Mutational analysis of a minibinder against a SagB-type dehydrogenase domain-containing protein from Acetobacteraceae

Target sequence: MADLSTDSLGRLLGALASRPGVLPKYRYASAGTLYPVQAYLSLPAPGVPGLPPGCHYHDPEAHALAPVSDHPAGDVPLLLLIAQMAAIEPVYGALSEDFCMLEAGYMTAALEDAAAEAGLALEDAGDPAGWDRPGLTTALALDATHAPLLALRISAR

Starting binder sequence: LVKAFFNSSSFKQALFKIVKEAARQFRRENGDFDDDDDEAIEMMLKNAADAAEKAKKKKGKDDDSVDELLALILLFFLFFRRRR

Here is the predicted structure of the unmutated complex.
């Protein structure tokens, strides 16, 4: 935790920030350009300088963290990729979950490059679809339309 | 596509890993993805197809599940291009 900072986390999450334009431009591909996969940052106590413990939503257009709760989703710093299925299922039906997982792969490739530049490492932290769903729902303010896809542990290199 | 055949954690892991590796290769060669660049889209698709073929060789000749992974990756990019 001591080597994590608002600056290094901001550089990491910059991989997911959209660029301005007529339509938002992303650094990764998404089926139908729907971009249903959202990123949440979970920080255990005591947080990092300038960013309290708990869960935060990353707004890609603003490139900003918005606090969601003061309840960490785990005991280590985590980046959680979570699909908003309501954004994709009406268009792609049965393909939607697979397309979200492919999108998460593209996101993670971009995140790994940004992590290396920021002095951070990302490691697979397990499958959050199998975690305690009520706990995740409370920590991340999820509803039934959200599907957790991937958890990545963030650490200093 | 026979999703029920491999609609499991291991199938989703394979999708994730293949596409992540293809994207890593693309980014090393080309930098950031630009979704307005038709050449970038074609190159990303080529890298994903190459990664799927590489994974097919690792899993053996009789593993039809990799053909289904390849088809799903190609559909992903077809639908990406269609919206443009």
């Amino acid at each position: 935790m001591a080597d994590l900072s608002t600056d290094s986390l901001g550089r990491l999450l910059g991989a997911l920030a959209s660029r301005p334009g007529v339509l938002p431009k992303y650094r990764y591909a998404s089926a139908g350009t729907l971009y249903p996969v959202q990123a949440y940052l979970s920080l255990p106590a005591p947080g990092v300088p300038g960013l309290p413990p708990g869960c935060h939503y990353h707004d890609p257009e603003a490139h900003a963290l918005a606090p969601v709760s003061d309840h960490p989703a785990g005991d280590v710093p985590l980046l959680l990729l979570i699909a908003q299925m309501a954004a994709i299922e009406p268009v792609y039906g049965a393909l939607s979950e697979d397309f979200c997982m492919l999108e998460a792969g593209y996101m993670t490739a971009a995140l790994e490059d940004a992590a290396a530049e920021a002095g951070l490492a990302l490691e697979d932290a397990g499958d959050p679809a199998g975690w305690d769903r009520p706990g995740l729902t409370t920590a991340l303010a999820l509803d039934a339309t959200h599907a957790p896809l991937l958890a990545l542990r963030i650490s200093a290199r | 596509l026979v999703k029920a055949f491999f609609n499991s954690s291991s199938f989703k892991q394979a999708l994730f890993k293949i596409v992540k590796e293809a994207a890593r290769q693309f980014r090393r060669e080309n930098g950031d993805f630009d979704d307005d660049d038709d050449e970038a889209i074609e190159m990303m698709l080529k890298n994903a197809a190459d990664a799927a073929e590489k994974a097919k060789k690792k899993k053996g000749k009789d593993d039809d599940s990799v053909d289904e992974l390849l088809a799903l990756i190609l559909l992903f990019f077809l639908f990406f291009r269609r919206r443009r």

All structures and binding outcomes described here are computed predictions, not measurements.

The first mutant changes Phe76 to His in binder helix 4, where the phenyl ring packs against target Ala29, Ser30, Ala31, Phe99, Leu102 and Glu103. As a result, predicted affinity increases greatly, and this mutant becomes the baseline. His76 keeps those contacts, adds target Tyr106, and hydrogen bonds to Glu103 and the backbone of Ala31. The imidazole probably suits this partly polar site because it packs as a flat ring while satisfying groups that a phenyl cannot.

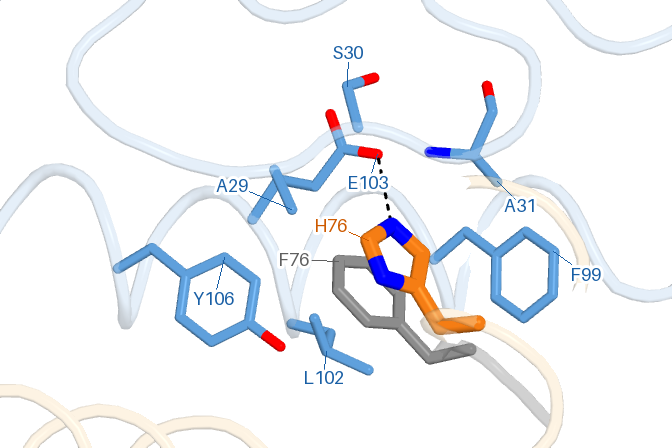
Phe76 to His beside target Ala31, Glu103 and Tyr106, with the old side chain gray, the new one orange and target residues blue. Only one of the repeated predictions is pictured each time, with dashes for its possible hydrogen bonds; the discussion ignores those that don't recur across predictions.

The next mutant combines Phe16 to Val and Arg27 to Asn in binder helix 2. Phe16 lies against target Met101, Ala104, Gly105, Thr108 and Leu150, while Arg27 touches Ala109 and Ala110 and forms a salt bridge with Asp113. The predicted verdict is a severely impaired binder. No reliable bound arrangement emerges. Losing a large hydrophobic anchor and a charge pair could explain this, but the two effects cannot be separated.

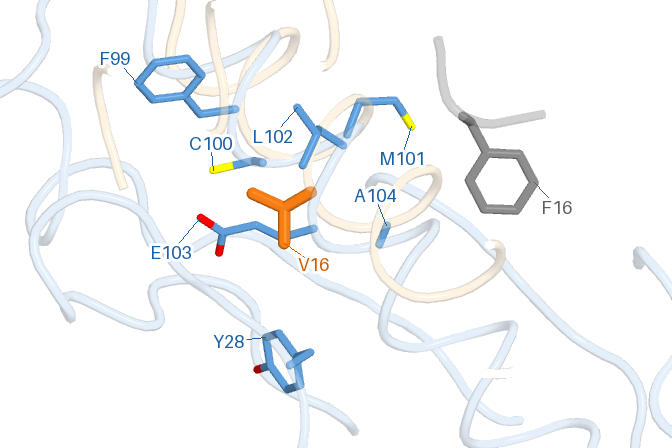
Phe16 to Val, overlaid on the earlier pose, with target residues including Met101, Leu102 and Ala104.

Lys20 to Thr in helix 2 is paired with Phe79 to Tyr in helix 4. Lys20 runs along target Gly105, Thr108 and Ala109 and pairs with Glu112. Phe79 contacts target Ala31, Tyr92 and Phe99, and its backbone hydrogen bonds to that of Gly32. Modelled binding deteriorates sharply against the baseline. Thr20 reaches only Thr108 and Tyr79 only Tyr92. Threonine lacks the length and charge for the salt bridge, and the tyrosine hydroxyl may displace the ring, so either could be responsible.

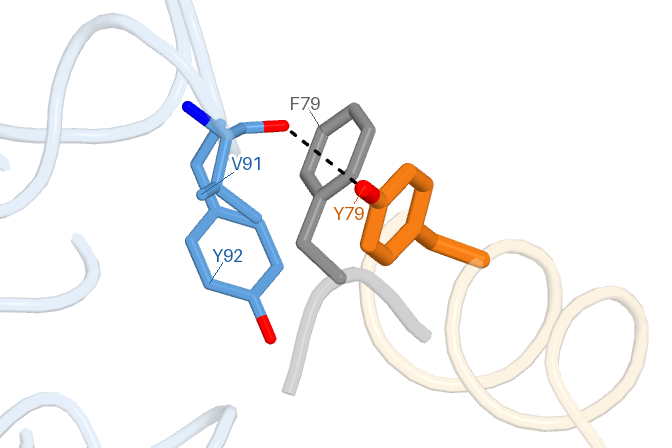
Phe79 to Tyr near target Val91 and Tyr92, with the old binder overlaid on the new pose.

Leu15 to Glu alters a helix 2 residue that rests on target Asp98 and Leu102. This mutant shows much poorer predicted binding. Glu15 finds no stable partner, the binder shifts, and its Lys12 loses a salt bridge with target Glu97. A carboxylate is probably repelled by Asp98 and is a poor cover for Leu102.

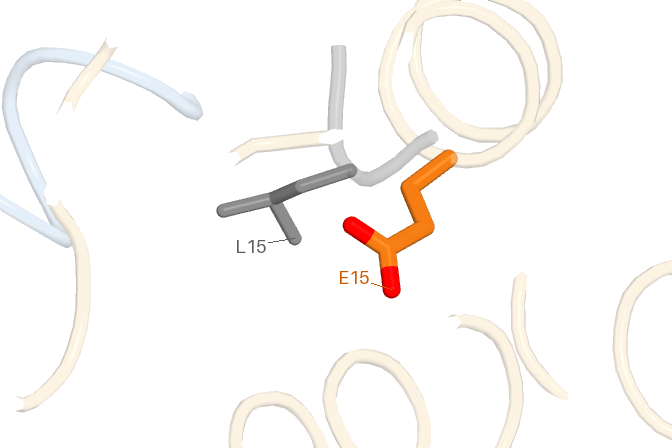
Leu15 to Glu, with the old binder overlaid on the new pose and no target residue near enough to draw.

Another mutant carries Lys12 to Arg in helix 2 and Arg83 to His in helix 4. Lys12 packs against target Met101 and Glu97, pairing with the latter, and Arg83 touches target Gly32. What these mutations produce is tighter predicted binding, and both enter the baseline. Arg12 keeps the lysine's contacts and adds a salt bridge to Asp98, which also gains a hydrogen bond from binder Asn7. His83 still touches Gly32. The broad guanidinium plausibly serves the neighboring acids better, although neither mutation is tested alone.

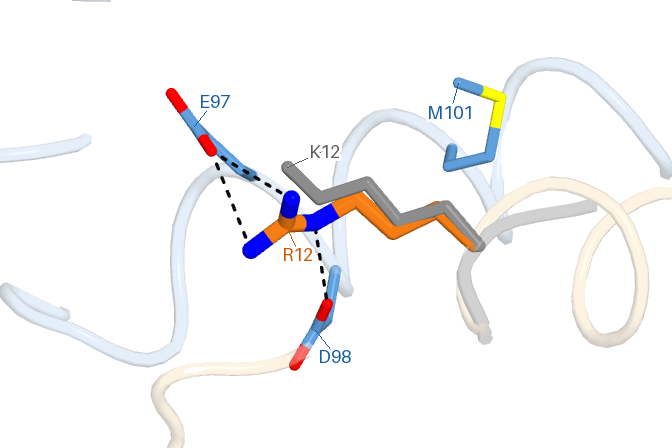
Lys12 to Arg with target Glu97, Asp98 and Met101.

Arg12 to Met and Arg27 to Tyr together replace the binder residues that pair with target Glu97 and Asp98 and with Asp113, respectively. As a result, computed affinity falls steeply. The complex cannot be modelled with confidence. Both replacements are uncharged, which suggests that bulk cannot substitute for positive charge at one or both positions.

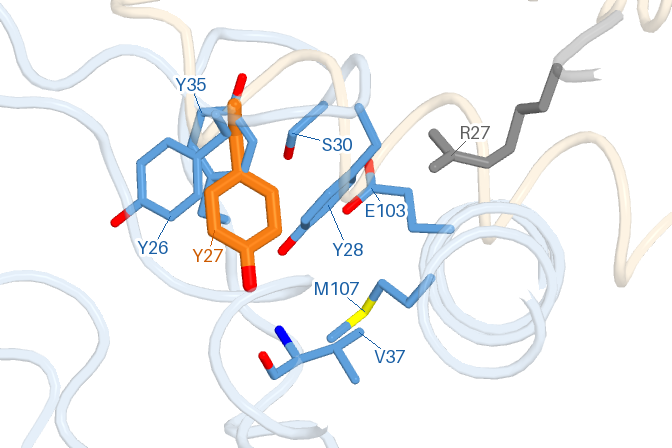
Arg27 to Tyr, overlaid on the earlier pose, with target residues including Tyr26, Tyr28 and Tyr35.

Arg27 to Trp is combined with His76 to Met. The arginine pairs with target Asp113, and the histidine hydrogen bonds to target Ala31 and Glu103. The prediction is again a severely impaired binder. The pose moves, and neither new residue holds a steady contact with the target. Tryptophan cannot form the salt bridge and methionine cannot reproduce the hydrogen bonds, so both may contribute.

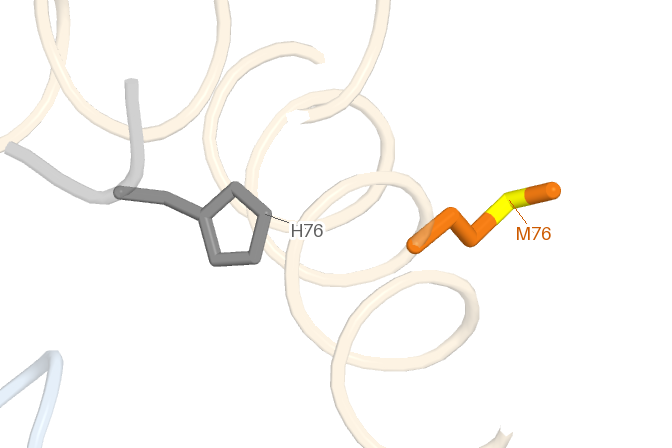
His76 to Met, with the old binder overlaid on the new pose and no target residue within drawing range.

The next mutant carries Val19 to Ala in helix 2 and Asp34 to Asn in the following loop. Val19 touches target Leu102, Gly105 and Tyr106, whereas Asp34 has no persistent target contact. Predicted binding improves over the baseline, and both mutations are kept. Ala19 retains Leu102 and Tyr106. Asn34 settles against target Pro24, Arg27 and Tyr28 and hydrogen bonds to the backbone of Tyr26, while binder Asp32 gains a salt bridge with target Arg19. An amide can donate a hydrogen bond where a carboxylate cannot, which may secure the loop, but the smaller alanine could also help.

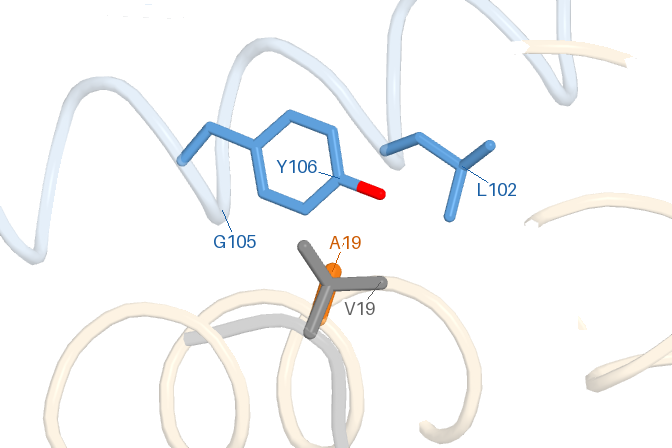
Val19 to Ala with target Leu102, Gly105 and Tyr106.

Phe16 to Tyr is paired with Met44 to Leu in binder helix 3. Phe16 occupies the patch between target Met101 and Leu150, and Met44 touches target Tyr106. This mutant shows much poorer computed binding. Tyr16 keeps the ring's contacts and hydrogen bonds to target Asp124, and Leu44 still meets Tyr106. However, binder Lys20 loses target Ala109 and Glu112, hinting that helix 2 sits less well.

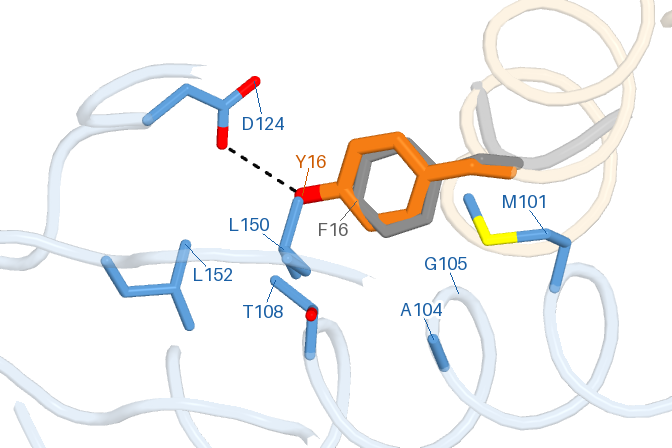
Phe16 to Tyr with target residues including Met101, Thr108, Asp124 and Leu150.

Phe16 to Tyr is then made alone, at the same largely nonpolar patch. What it produces is far weaker predicted binding, so this mutation is sufficient for a large loss. The hydrogen bond to target Asp124 forms again, but the ring leaves Thr108, and binder Lys20 again loses Ala109 and Glu112. Accommodating the hydroxyl probably costs more than the new bond returns.

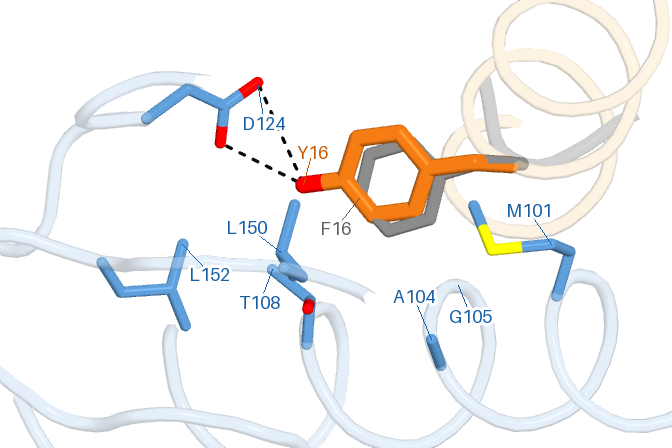
Phe16 to Tyr alone, with target residues including Ala104, Gly105, Asp124 and Leu150.

Met44 to Leu is next combined with Leu72 to Val in helix 4. The original side chains touch target Tyr106 and Asp98, respectively. As a result of the pair, predicted affinity decreases. Leu44 keeps Tyr106 and Val72 switches to target Phe99, while binder His76 loses Ala29, Ser30 and its hydrogen bond to Ala31. Disturbance of that histidine may explain the decline, but cannot be assigned to either mutation.

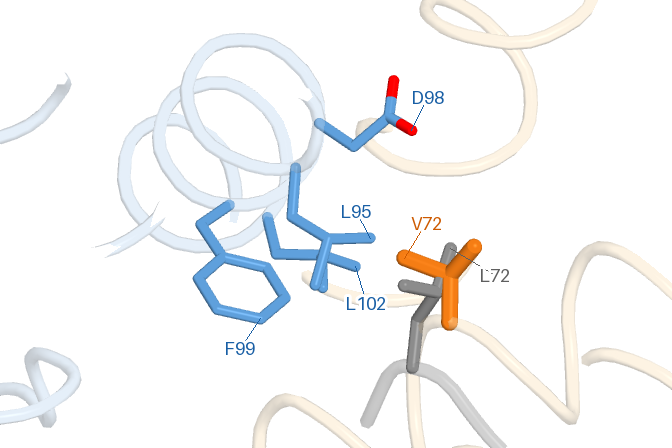
Leu72 to Val with target Leu95, Asp98, Phe99 and Leu102.

Asn30 to His changes a helix 2 residue that has no steady contact with the target. The computed verdict is a severely impaired binder. His30 also stays off the target. Binder Asn34 loses target Pro24 and binder Asp36 gains a salt bridge with target Lys25, but these small changes do not explain so large a loss.

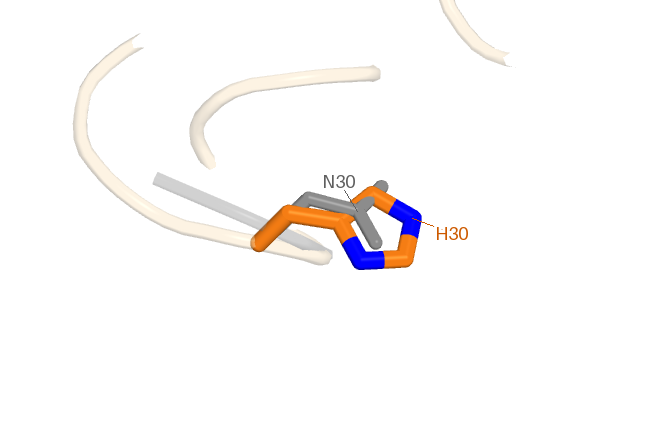
Asn30 to His, with no target residue close enough to draw.

Lys20 to Arg replaces the binder side chain that crosses target Gly105, Thr108 and Ala109 and pairs with Glu112. Modelled binding holds about steady, and the baseline keeps lysine. Arg20 retains Gly105 and Thr108, leaves Ala109 and takes Asp124 as its acidic partner. Exchanging one salt bridge for another appears to bring little net change.

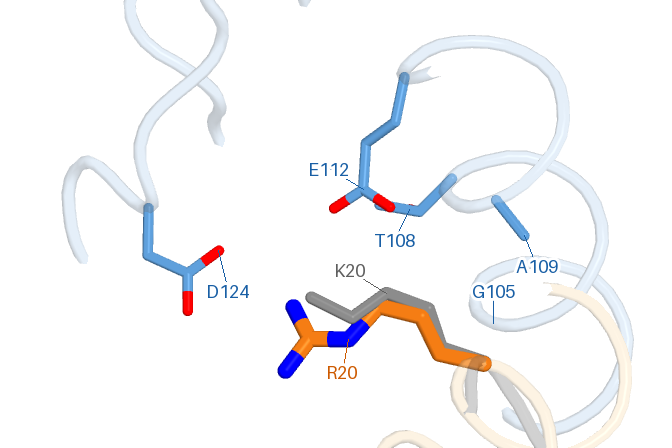
Lys20 to Arg with target residues including Thr108, Glu112 and Asp124.

Phe11 to His and Leu15 to Trp are made together in helix 2. Phe11 only grazes target Asp98, while Leu15 contacts both Asp98 and Leu102. This mutant shows much poorer predicted binding. His11 makes no lasting contact, and Trp15 keeps Asp98 but loses Leu102. As with glutamate at position 15, the loss coincides with leaving Leu102, suggesting that leucine's shape matters, although His11 may share responsibility.

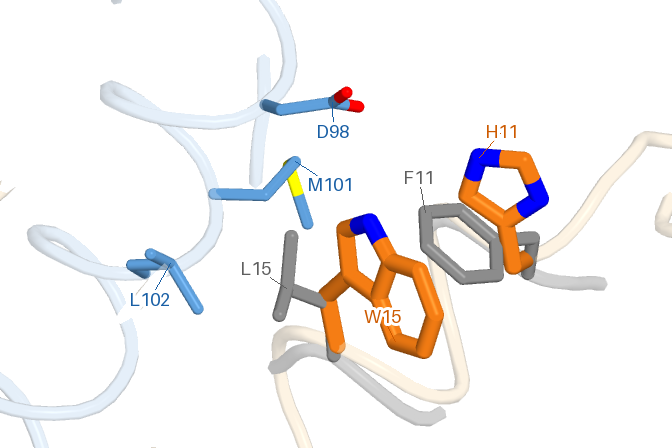
Leu15 to Trp and Phe11 to His with target Asp98, Met101 and Leu102.

Ala19 to Ser accompanies Arg27 to Asn. Ala19 sits against target Leu102 and Tyr106, and binder Arg27 spans Ala109 and Ala110 to pair with Asp113. What these mutations produce is weaker predicted binding. Ser19 keeps both contacts and hydrogen bonds to the Leu102 backbone, whereas Asn27 only brushes the arginine's former partners. The missing salt bridge is a likely cause, though a hydroxyl in a hydrophobic spot may also be costly.

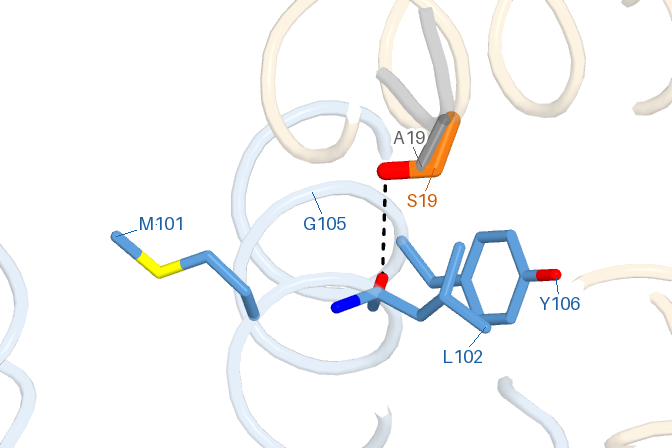
Ala19 to Ser with target Met101, Leu102, Gly105 and Tyr106.

Leu72 to Val is paired with Phe80 to Val, both in helix 4. Leu72 touches target Asp98, and Phe80 covers target Pro24, Ala29, Ser30 and Thr33. With these mutations, predicted affinity roughly holds, and the baseline is unchanged. Val72 again moves to Phe99, Val80 keeps only Ala29 and Ser30, and binder His76 gains a hydrogen bond to target Tyr106. Both positions seem to tolerate smaller side chains, unless their effects offset each other.

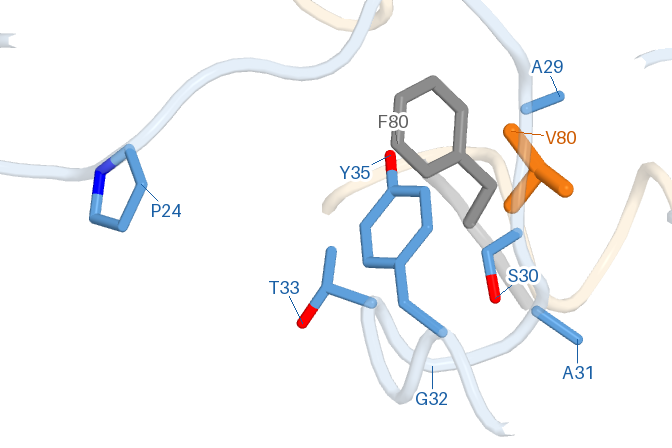
Phe80 to Val with target residues including Pro24, Ala29, Ser30 and Thr33.

The best design overall carries Lys12 to Arg, Val19 to Ala, Asp34 to Asn, Phe76 to His and Arg83 to His. It has a confidently modelled interface and is predicted to bind far better than the starting binder.

Final binder sequence: LVKAFFNSSSFRQALFKIAKEAARQFRRENGDFNDDDDEAIEMMLKNAADAAEKAKKKKGKDDDSVDELLALILLHFLFFRRHR

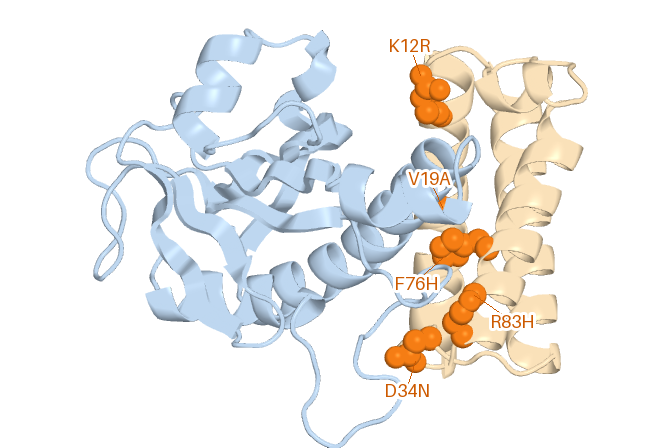
The final complex, with the target pale blue, the binder pale orange and the side chains that differ from the start as orange spheres.

Against this target, the predictions favor a binder helix 2 that combines fitted hydrophobic residues with long positive ones. Leu15 covers target Leu102, Phe16 fills the patch around Met101 and Leu150, and a small nonpolar residue at 19 meets Tyr106. Arg12 pairs with target Glu97, Lys20 and Arg24 with Glu112, and Arg27 with Asp113, with arginine serving about equally well at 20. In helix 4, the clearest preference is for histidine at 76, a ring that hydrogen bonds to target Glu103 and the Ala31 backbone. Phe79 packs nearby against Tyr92 and Phe99, while positions 72 and 80 accept valine together. In the binder loop, the favored design has Asn34, whose amide suits the backbone of target Tyr26.

The predictions disfavor an acid at binder position 15, tyrosine at 16 despite its extra hydrogen bond, and, for unclear reasons, histidine at 30. They also argue against removing the positive charge at 12, 20 or 27, although each such loss is seen only alongside a second mutation.